# Editing a minibinder against N(4)-acetylcytidine amidohydrolase

The surface of N(4)-acetylcytidine amidohydrolase covered by this 73-residue minibinder brought together aromatic side chains on loops, a strand leading into charged residues, and a helix with both polar and hydrophobic groups. Every structure, contact and binding outcome described here came from computation rather than measurement.

Target sequence: MQPNEITFYQRFEADILAGRKTITIRDKSESHFKAGDILRVGRFEDNQYFCTIEVLSVSPITLDELTEQHAKQENMGLDKLKEVIKTIYPNEHESWIINFKLIG

Starting binder sequence: QFERYKNEMLSFVRSEREREDAERFTEMILRMMKNGDDVESLKKLMEDVEEAFAGNEDLREAAVEFIKGAFRV

Structure prediction before any mutation:
């Protein structure tokens, strides 16, 4: 994976392209991005490029600090968002919120 | 990335039983990605991987990383 690349599960492609999803929540292995980074975005399933985003910020957050605003930016309900993160990152104290905007 | 995670997981298989389980989990991941996932199915998948691969730490970790890569939000 190139340092200027990121992938999303294909189901999120439409949400990202429409501006309904403007954050992603990742573990420490993807916390190295910085504001101003320009990332090529591909589908997890086949690596097909579908857009380019600019990272606006990267910040740590705990499960209990997630809010309805974060859920809105993820385009999902807050309870579901918390349960998914707890399930896929069960032993991690912090996650990282990457805020981004679509630029192409 | 799907194929990369799948191939890495398969590289840690040490037995036919582990191969059968790894192939089954790969099919479950693909099915959930195509048909949509729900939290209960995701929880069960994680639990099944932990149980099936408890005796093979490298395979278990690779399978968990595959699931994390596939379903991160």
């Amino acid at each position: 994976m190139q340092p200027n690349e990121i992938t999303f599960y294909q189901r999120f492609e439409a949400d990202i392209l429409a501006g309904r999803k403007t954050i992603t929540i990742r573990d420490k292995s993807e916390s190295h991005f910085k504001a101003g980074d320009i990332l090529r975005v591909g589908r997890f399933e086949d690596n097909q490029y579908f857009c380019t985003i600019e990272v606006l910020s990267v910040s740590p957050i705990t499960l209990d600090e997630l809010t309805e605003q974060h859920a809105k930016q993820e385009n999902m309900g807050l309870d579901k968002l918390k349960e998914v993160i707890k399930t896929i990152y069960p032993n991690e104290h912090e996650s990282w919120i990457i805020n981004f905007k679509l630029i192409g | 990335q799907f194929e990369r995670y799948k191939n890495e997981m398969l590289s840690f298989v040490r037995s036919e039983r582990e191969r059968e389980d790894a192939e089954r989990f790969t099919e479950m991941i693909l099915r959930m990605m195509k048909n949509g996932d729900d939290v209960e199915s995701l929880k069960k998948l994680m639990e099944d991987v932990e149980e099936a691969f408890a005796g093979n730490e490298d395979l278990r970790e690779a399978a968990v990383e595959f699931i994390k890569g596939a379903f991160r939000v």

At the start, binder residues Q1, F2, Y5, M33, F66 and A70 gathered around target F44, while binder M32, M33, D37 and F71 met target Y9. The binder's third helix lay against target E83, T87 and I88, and its C-terminal V73 made backbone hydrogen bonds to target K21 and T24. Each design was made from the running best, initially this sequence, and compared with it. Edits always refer to the binder.

## The aromatic loops and the binder's termini

With Y5W+D37E+F71Y+R72Y, the binder was predicted to bind far less avidly, and the starting design stayed the running best. Binder Y5 and F71 had rested on target F44 and Y9, while binder D37 and R72 had formed salt bridges with target R11 and E30. The edits enlarged two rings, lengthened an acid and removed a positive charge. No reliable pose emerged to show which change mattered.

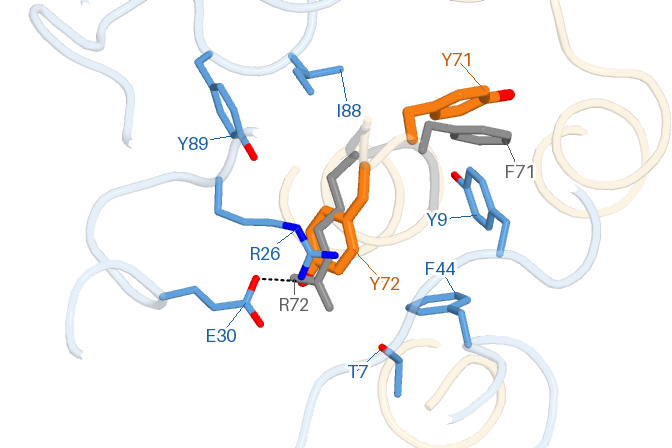
Binder edits R72Y and F71Y, with old side chains in gray and new ones in orange, among target residues in blue that include Y9, R26, E30 and F44. These views use one predicted model apiece and draw its polar contacts as dashes; only those that persist from model to model count as bonds in the text.

Q1M+Y5N+V39A+K43L pushed predicted binding sharply downward and was discarded. Binder Q1 had hydrogen-bonded to target T7, F44 and N47, and binder Y5 had touched target F44. On the third helix, binder V39 and K43 had both met target E83, the lysine through a salt bridge. The design could not be placed with confidence, so the cost of disturbing both regions could not be divided among the edits.

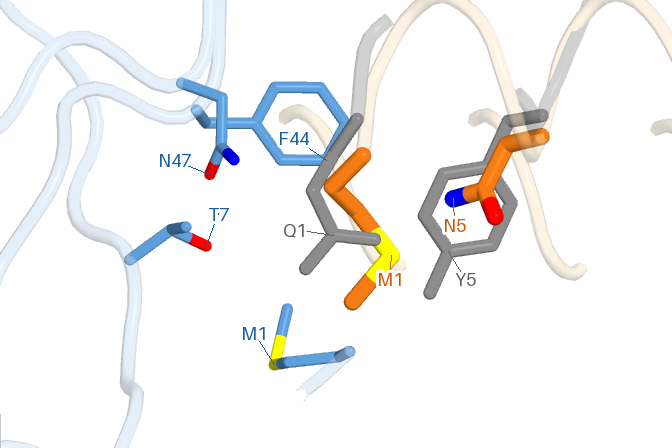
Binder edits Q1M and Y5N with target M1, T7, F44 and N47.

The D37T+A70L mutant was expected to bind far less avidly than the running best and was set aside. Binder T37 kept neither the aspartate's hydrogen bond to target Y9 nor its salt bridge to target R11. Binder L70 met target Y9, whereas the alanine had met target F44. Binder F71 also lost target Y9, and binder V73 lost target F12. The bulkier leucine may have displaced the binder's C-terminal end, although it was not tested alone.

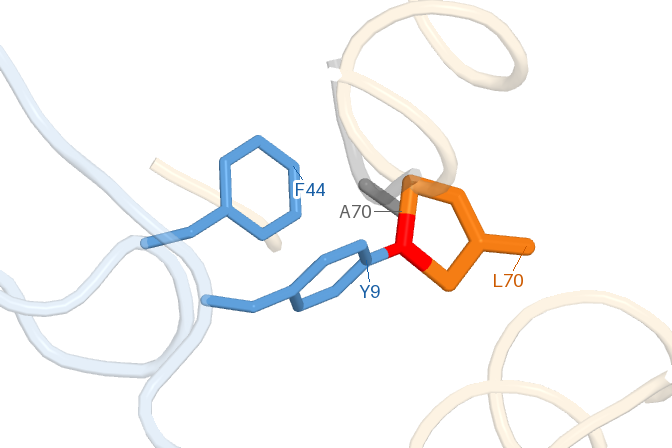
Binder edit A70L with target Y9 and F44.

Here is what Q1W+M33Q did to this binder: it lowered predicted affinity, and it was not kept. Binder W1 still lay against target M1, T7 and F44 but lacked the glutamine's hydrogen bonds to the latter two. Binder Q33 gained a backbone hydrogen bond to target Y9 while giving up the methionine's contact with target F44. Both edits thus plausibly loosened the hold around that ring.

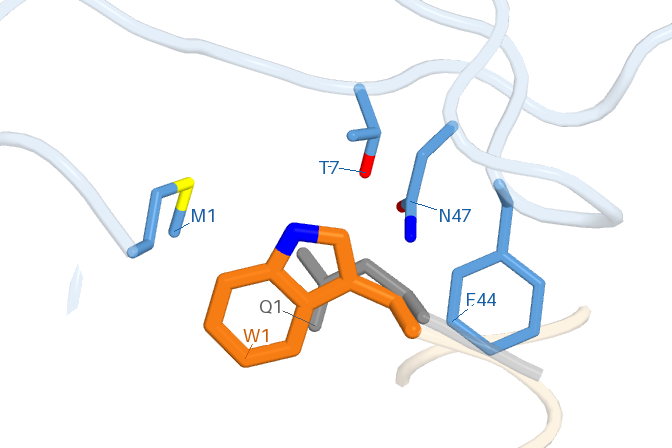
Binder edit Q1W with target M1, T7, F44 and N47.

With M32L+K43R+V73L, the binder was expected to bind less avidly, so the running best stood. Binder L32 preserved a backbone hydrogen bond to target Y9, though binder D37 lost its own bond to that residue. Binder R43 only grazed target E83 and T87, which the lysine had engaged. Binder L73 kept its backbone bonds but exchanged target E74 for V84 and I85. These new hydrophobic contacts apparently did not offset the other changes.

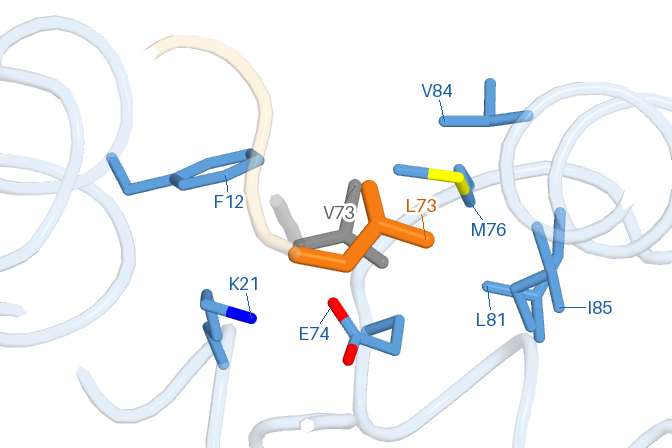
Binder edit V73L with target F12, K21, E74, M76, V84 and I85.

## The binder's central loop and third helix

Y5H+F12K+G36N+D37A pushed predicted binding upward, and the design became the running best. Binder H5 kept a ring against target F44, binder K12 made no lasting contact, and binder N36 only brushed target Y9 and R11. Binder A37 gave up the aspartate's bonds to those two residues, while binder M33 gained a backbone hydrogen bond to target Y9. The contacts did not clearly explain the gain, but the aspartate was evidently dispensable in this combination.

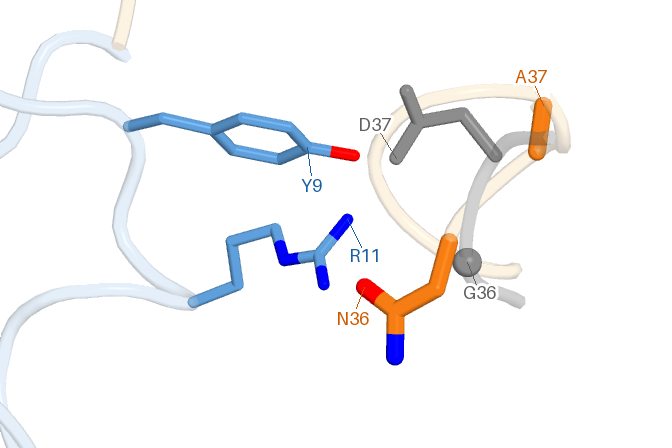
Binder edits D37A and G36N with target Y9 and R11.

The A37Q+L42Q+F71M mutant was predicted to bind far less avidly than the running best and was dropped. Binder A37 had lacked a steady partner, but binder L42 had leaned on target T87 and I88, and binder F71 on target Y9. Making the leucine polar and replacing the ring with a flexible chain may have weakened two hydrophobic contacts. There was no dependable pose against which to check this.

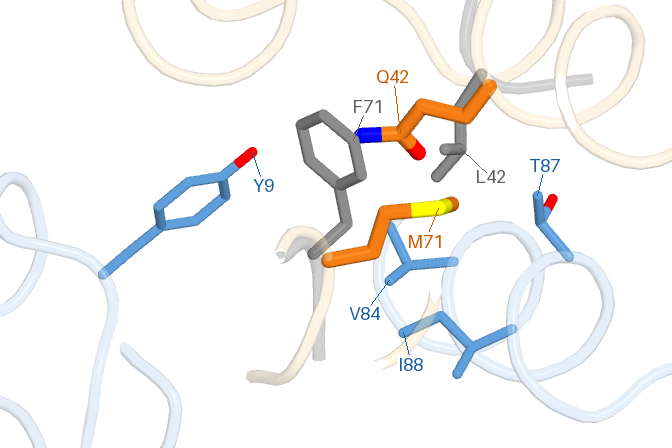
Binder edits F71M and L42Q with target Y9, V84, T87 and I88.

What L42P+K43R did was to lower predicted affinity greatly, leaving the running best unchanged. Binder R43 maintained the salt bridge to target E83, but binder P42 reached only target T87, losing I88. Binder V39 and F71 also parted from target E83 and Y9, respectively. Proline is shorter than leucine and lacks a backbone amide hydrogen, so at this position it may have shifted the third helix.

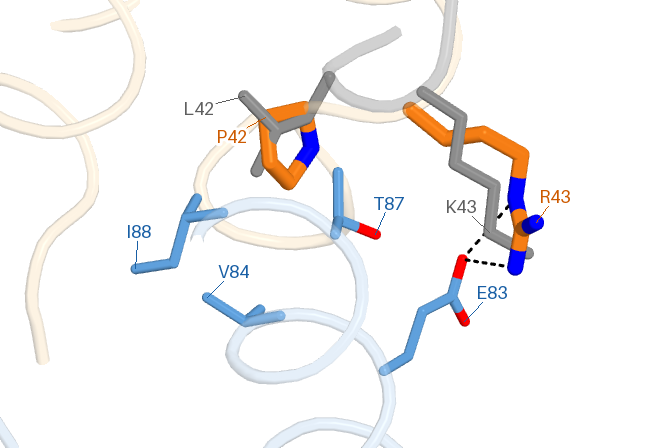
Binder edits L42P and K43R with target E83, V84, T87 and I88.

With K43P+M46R, the binder was predicted to bind more avidly, and both edits were carried forward. Binder P43 stayed against target T87 without the lysine's salt bridge to target E83. Binder R46 settled on target P90, which the methionine had scarcely reached. Although binder L42 lost target I88, the central loop gained contacts: binder A37 made a backbone hydrogen bond to target Y9, and binder D38 formed a salt bridge with target R11. The pair of edits may have reseated the helix and the loop before it.

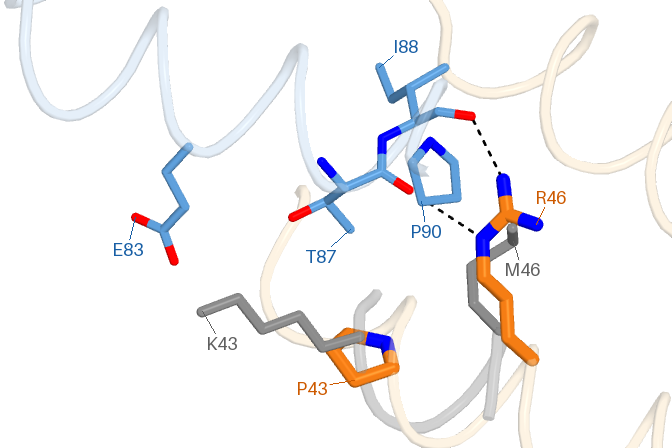
Binder edits M46R and K43P with target E83, T87, I88 and P90.

A37I+D38Y pushed predicted binding downward and was not retained. Binder I37 lost the alanine's backbone hydrogen bonds to target Y9 and R11. Binder Y38 lay against target Y9, R11 and V84, but a neutral ring could not reproduce the aspartate's salt bridges to target R11 and K80. This positively charged patch seemed better served by an acid and a closely fitted backbone than by added bulk.

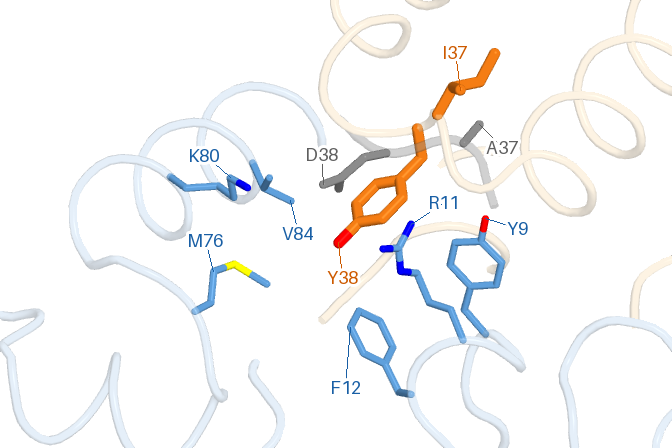
Binder edits D38Y and A37I with target Y9, R11, K80 and V84.

## The helical faces and the F44 patch

The K68L+A70Q mutant was expected to bind far less avidly than the running best and was discarded. Binder K68 had formed salt bridges with target D27 and E92 while lying along target I88 and Y89. Leucine could offer hydrocarbon but no charge, and glutamine put a larger polar group where binder A70 had met target F44. Either change could have been costly, and the binding mode remained unresolved.

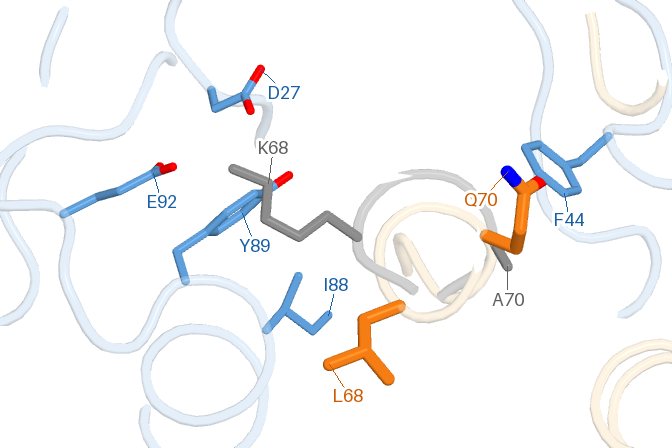
Binder edits K68L and A70Q, with the variant laid onto the earlier design's pose, beside target D27, F44, I88, Y89 and E92.

The effect of F2K+V39R was a steep fall in predicted affinity, and neither edit was kept. Binder F2 had covered target F44 and E45 and shared a backbone hydrogen bond with the former. Binder V39 had nestled against target E83, V84 and T87. Long, positively charged side chains probably suited these packing roles poorly, though no trustworthy pose was obtained.

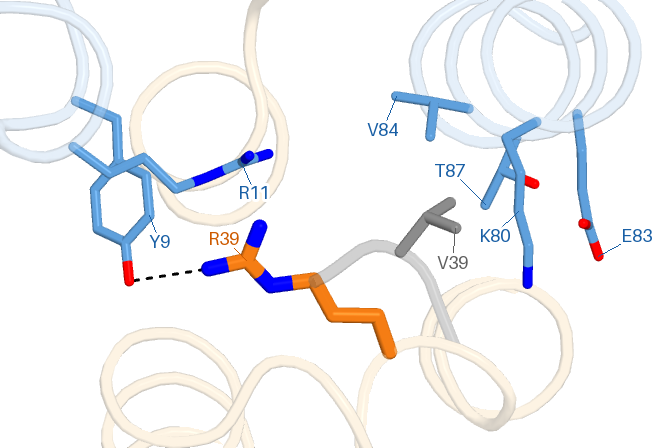
Binder edit V39R with target R11, K80, E83, V84 and T87.

With R46H+E65Y+F71Y, the binder was predicted to bind far less avidly, and the running best stood. Binder E65 had sat near the like charge of target D27, so a neutral replacement might have relieved repulsion. The other edits, however, altered the residues resting on target P90 and Y9. The complex could not be modelled confidently, and any benefit at binder position 65 stayed hidden.

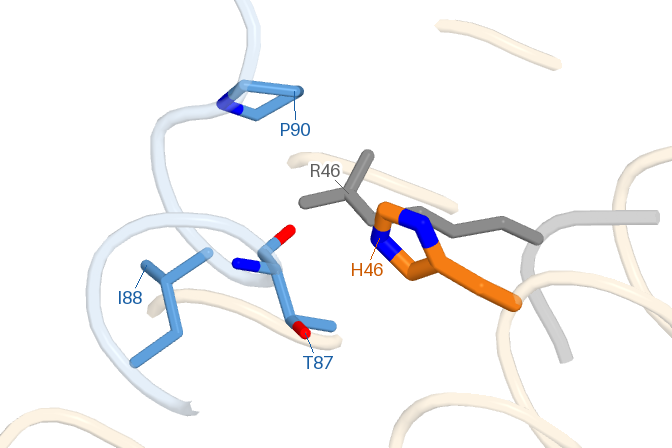
Binder edit R46H with target T87, I88 and P90.

Q1V+F66W pushed predicted binding far downward and was set aside. Binder W66 still touched target F44, but binder V1 met target F44 and E45 without the glutamine's contacts to target M1, T7 and N47. Binder F2 and A37 lost their backbone hydrogen bonds to target F44 and Y9, respectively. The shorter first residue, the larger ring or both may have shifted the binder on these loops.

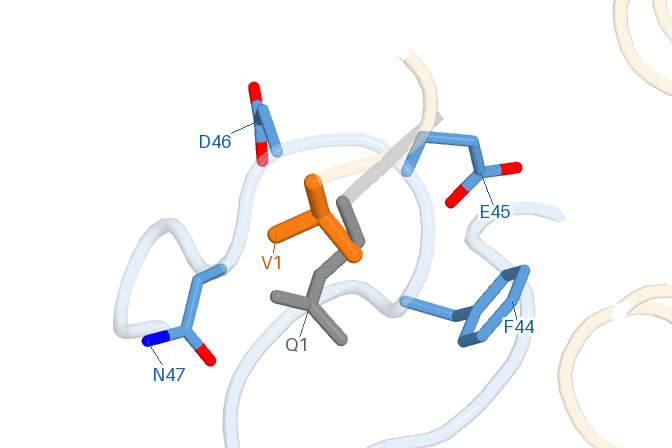
Binder edit Q1V, with the old binder laid onto the new pose, beside target F44, E45, D46 and N47.

The H5R+E47A mutant was expected to bind far less avidly than the running best and was dropped. Binder R5 met target F44 as the histidine had, and binder position 47 had no steady partner before or after. Farther away, binder A37 lost its backbone bond to target Y9, and binder D38 no longer lay against target R11. An indirect disturbance was possible, but the local contacts did not explain so large a loss.

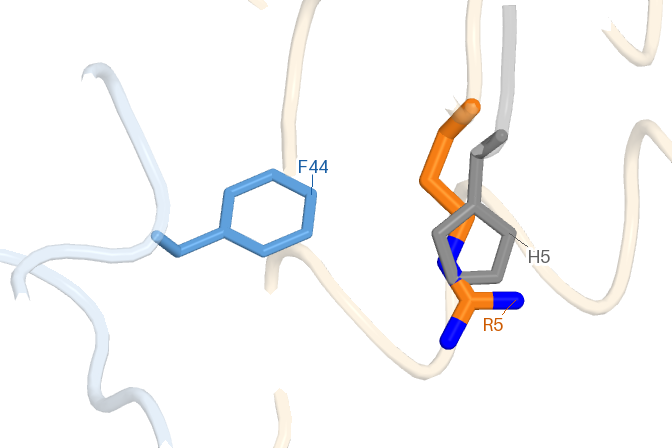
Binder edit H5R with target F44.

## The binder's helical body and C-terminal end

Here is what T26S+K44Q+V64F did to this binder: it raised predicted affinity, and the design became the running best. None of these positions, on the binder's second, third and fourth helices, made steady contact with the target before or after editing. Binder K68 gained close contact with its salt-bridge partner, target D27. The edits may have adjusted the binder's own fold, but the contacts left the gain largely unexplained.

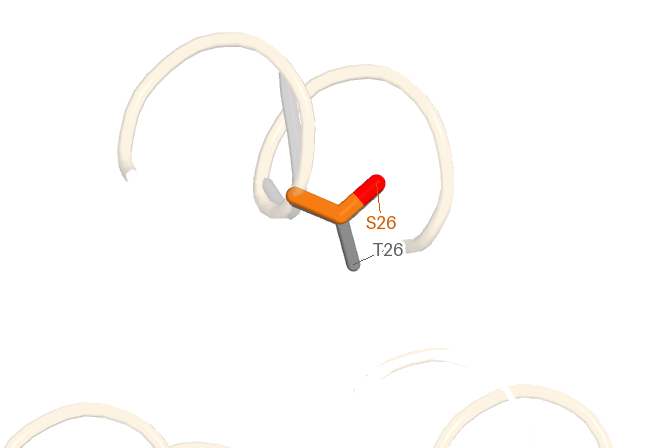
Binder edit T26S, with no target residue near enough to be drawn.

With R46Q+F66M+F71Y+V73K, the binder was predicted to bind far less avidly, and the edits were discarded. Binder R46, F66 and F71 had rested on target P90, F44 and Y9, respectively, and binder V73 had sat among target F12, E74 and V84. Losing a ring beside target F44 or putting lysine in a partly hydrophobic site could have hurt. No convincing pose was available to separate the effects.

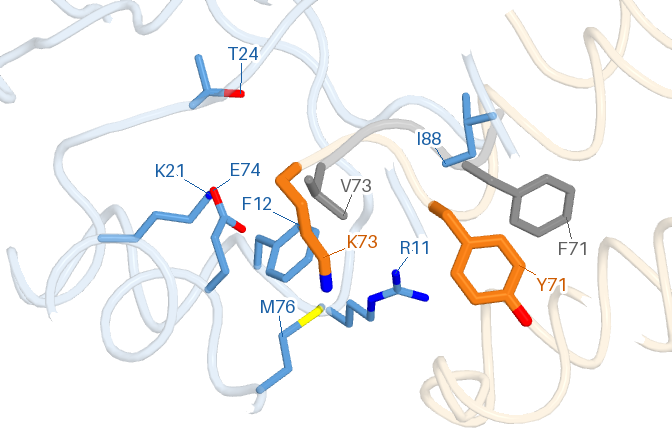
Binder edits V73K and F71Y with target F12, K21, T24, E74 and M76.

A37F+R72Y pushed predicted binding sharply downward and was not kept. Binder F37 touched target Y9 but lost the alanine's backbone bonds, and its neighbors N36 and D38 each lost a contact with target R11. Binder Y72 lay against target R26, D27 and Y89 and hydrogen-bonded to the aspartate, but forfeited the salt bridge to target E30. The new ring contacts apparently did not repay these losses, even with a like charge removed from beside target R26.

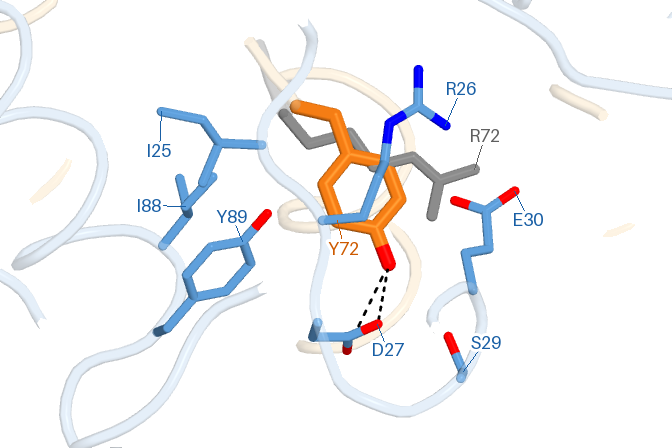
Binder edit R72Y with target R26, D27, E30 and Y89.

## The whole interface

The best design overall carried Y5H+F12K+T26S+G36N+D37A+K43P+K44Q+M46R+V64F. It was predicted to bind far better than the starting design, and its interface was modelled with confidence.

Final binder sequence: QFERHKNEMLSKVRSEREREDAERFSEMILRMMKNNADVESLPQLREDVEEAFAGNEDLREAAFEFIKGAFRV

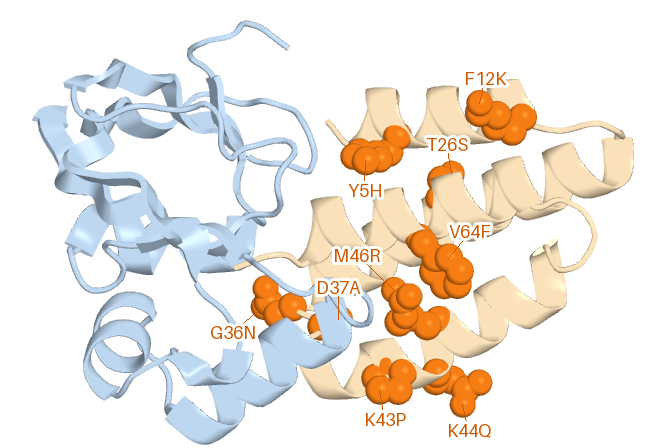
The whole final complex, with the target in pale blue, the binder in pale orange and side chains that differ from the start as orange spheres.

Because edits always came in groups, the preferences at single positions remained inferences. The predictions favored enclosing target F44 with binder Q1, F2, H5, M33, F66 and A70, a mixture of rings, methionine, a small alanine and a hydrogen-bonding N-terminus. Against target Y9, they favored binder M33 and F71, and every design that replaced that phenylalanine fared far worse.

In the binder's central loop, the predictions favored a small A37, whose backbone could reach target Y9 and R11, and an acidic D38 facing target R11 and K80. Along the target's helix they favored compact, nonpolar binder residues V39, L42 and P43, with binder R46 reaching target P90. Near the C-terminus, they favored positive binder residues K68 and R72 for target D27, E92 and E30, followed by a small hydrophobic V73 with its backbone bonded to target K21 and T24.

The predictions disfavored designs that added bulk at binder positions 37 or 70, put polar or charged groups in hydrophobic contacts, or removed the charges at binder positions 38, 68 or 72. The starting salt bridges from binder D37 and K43, by contrast, could be given up while predicted binding improved.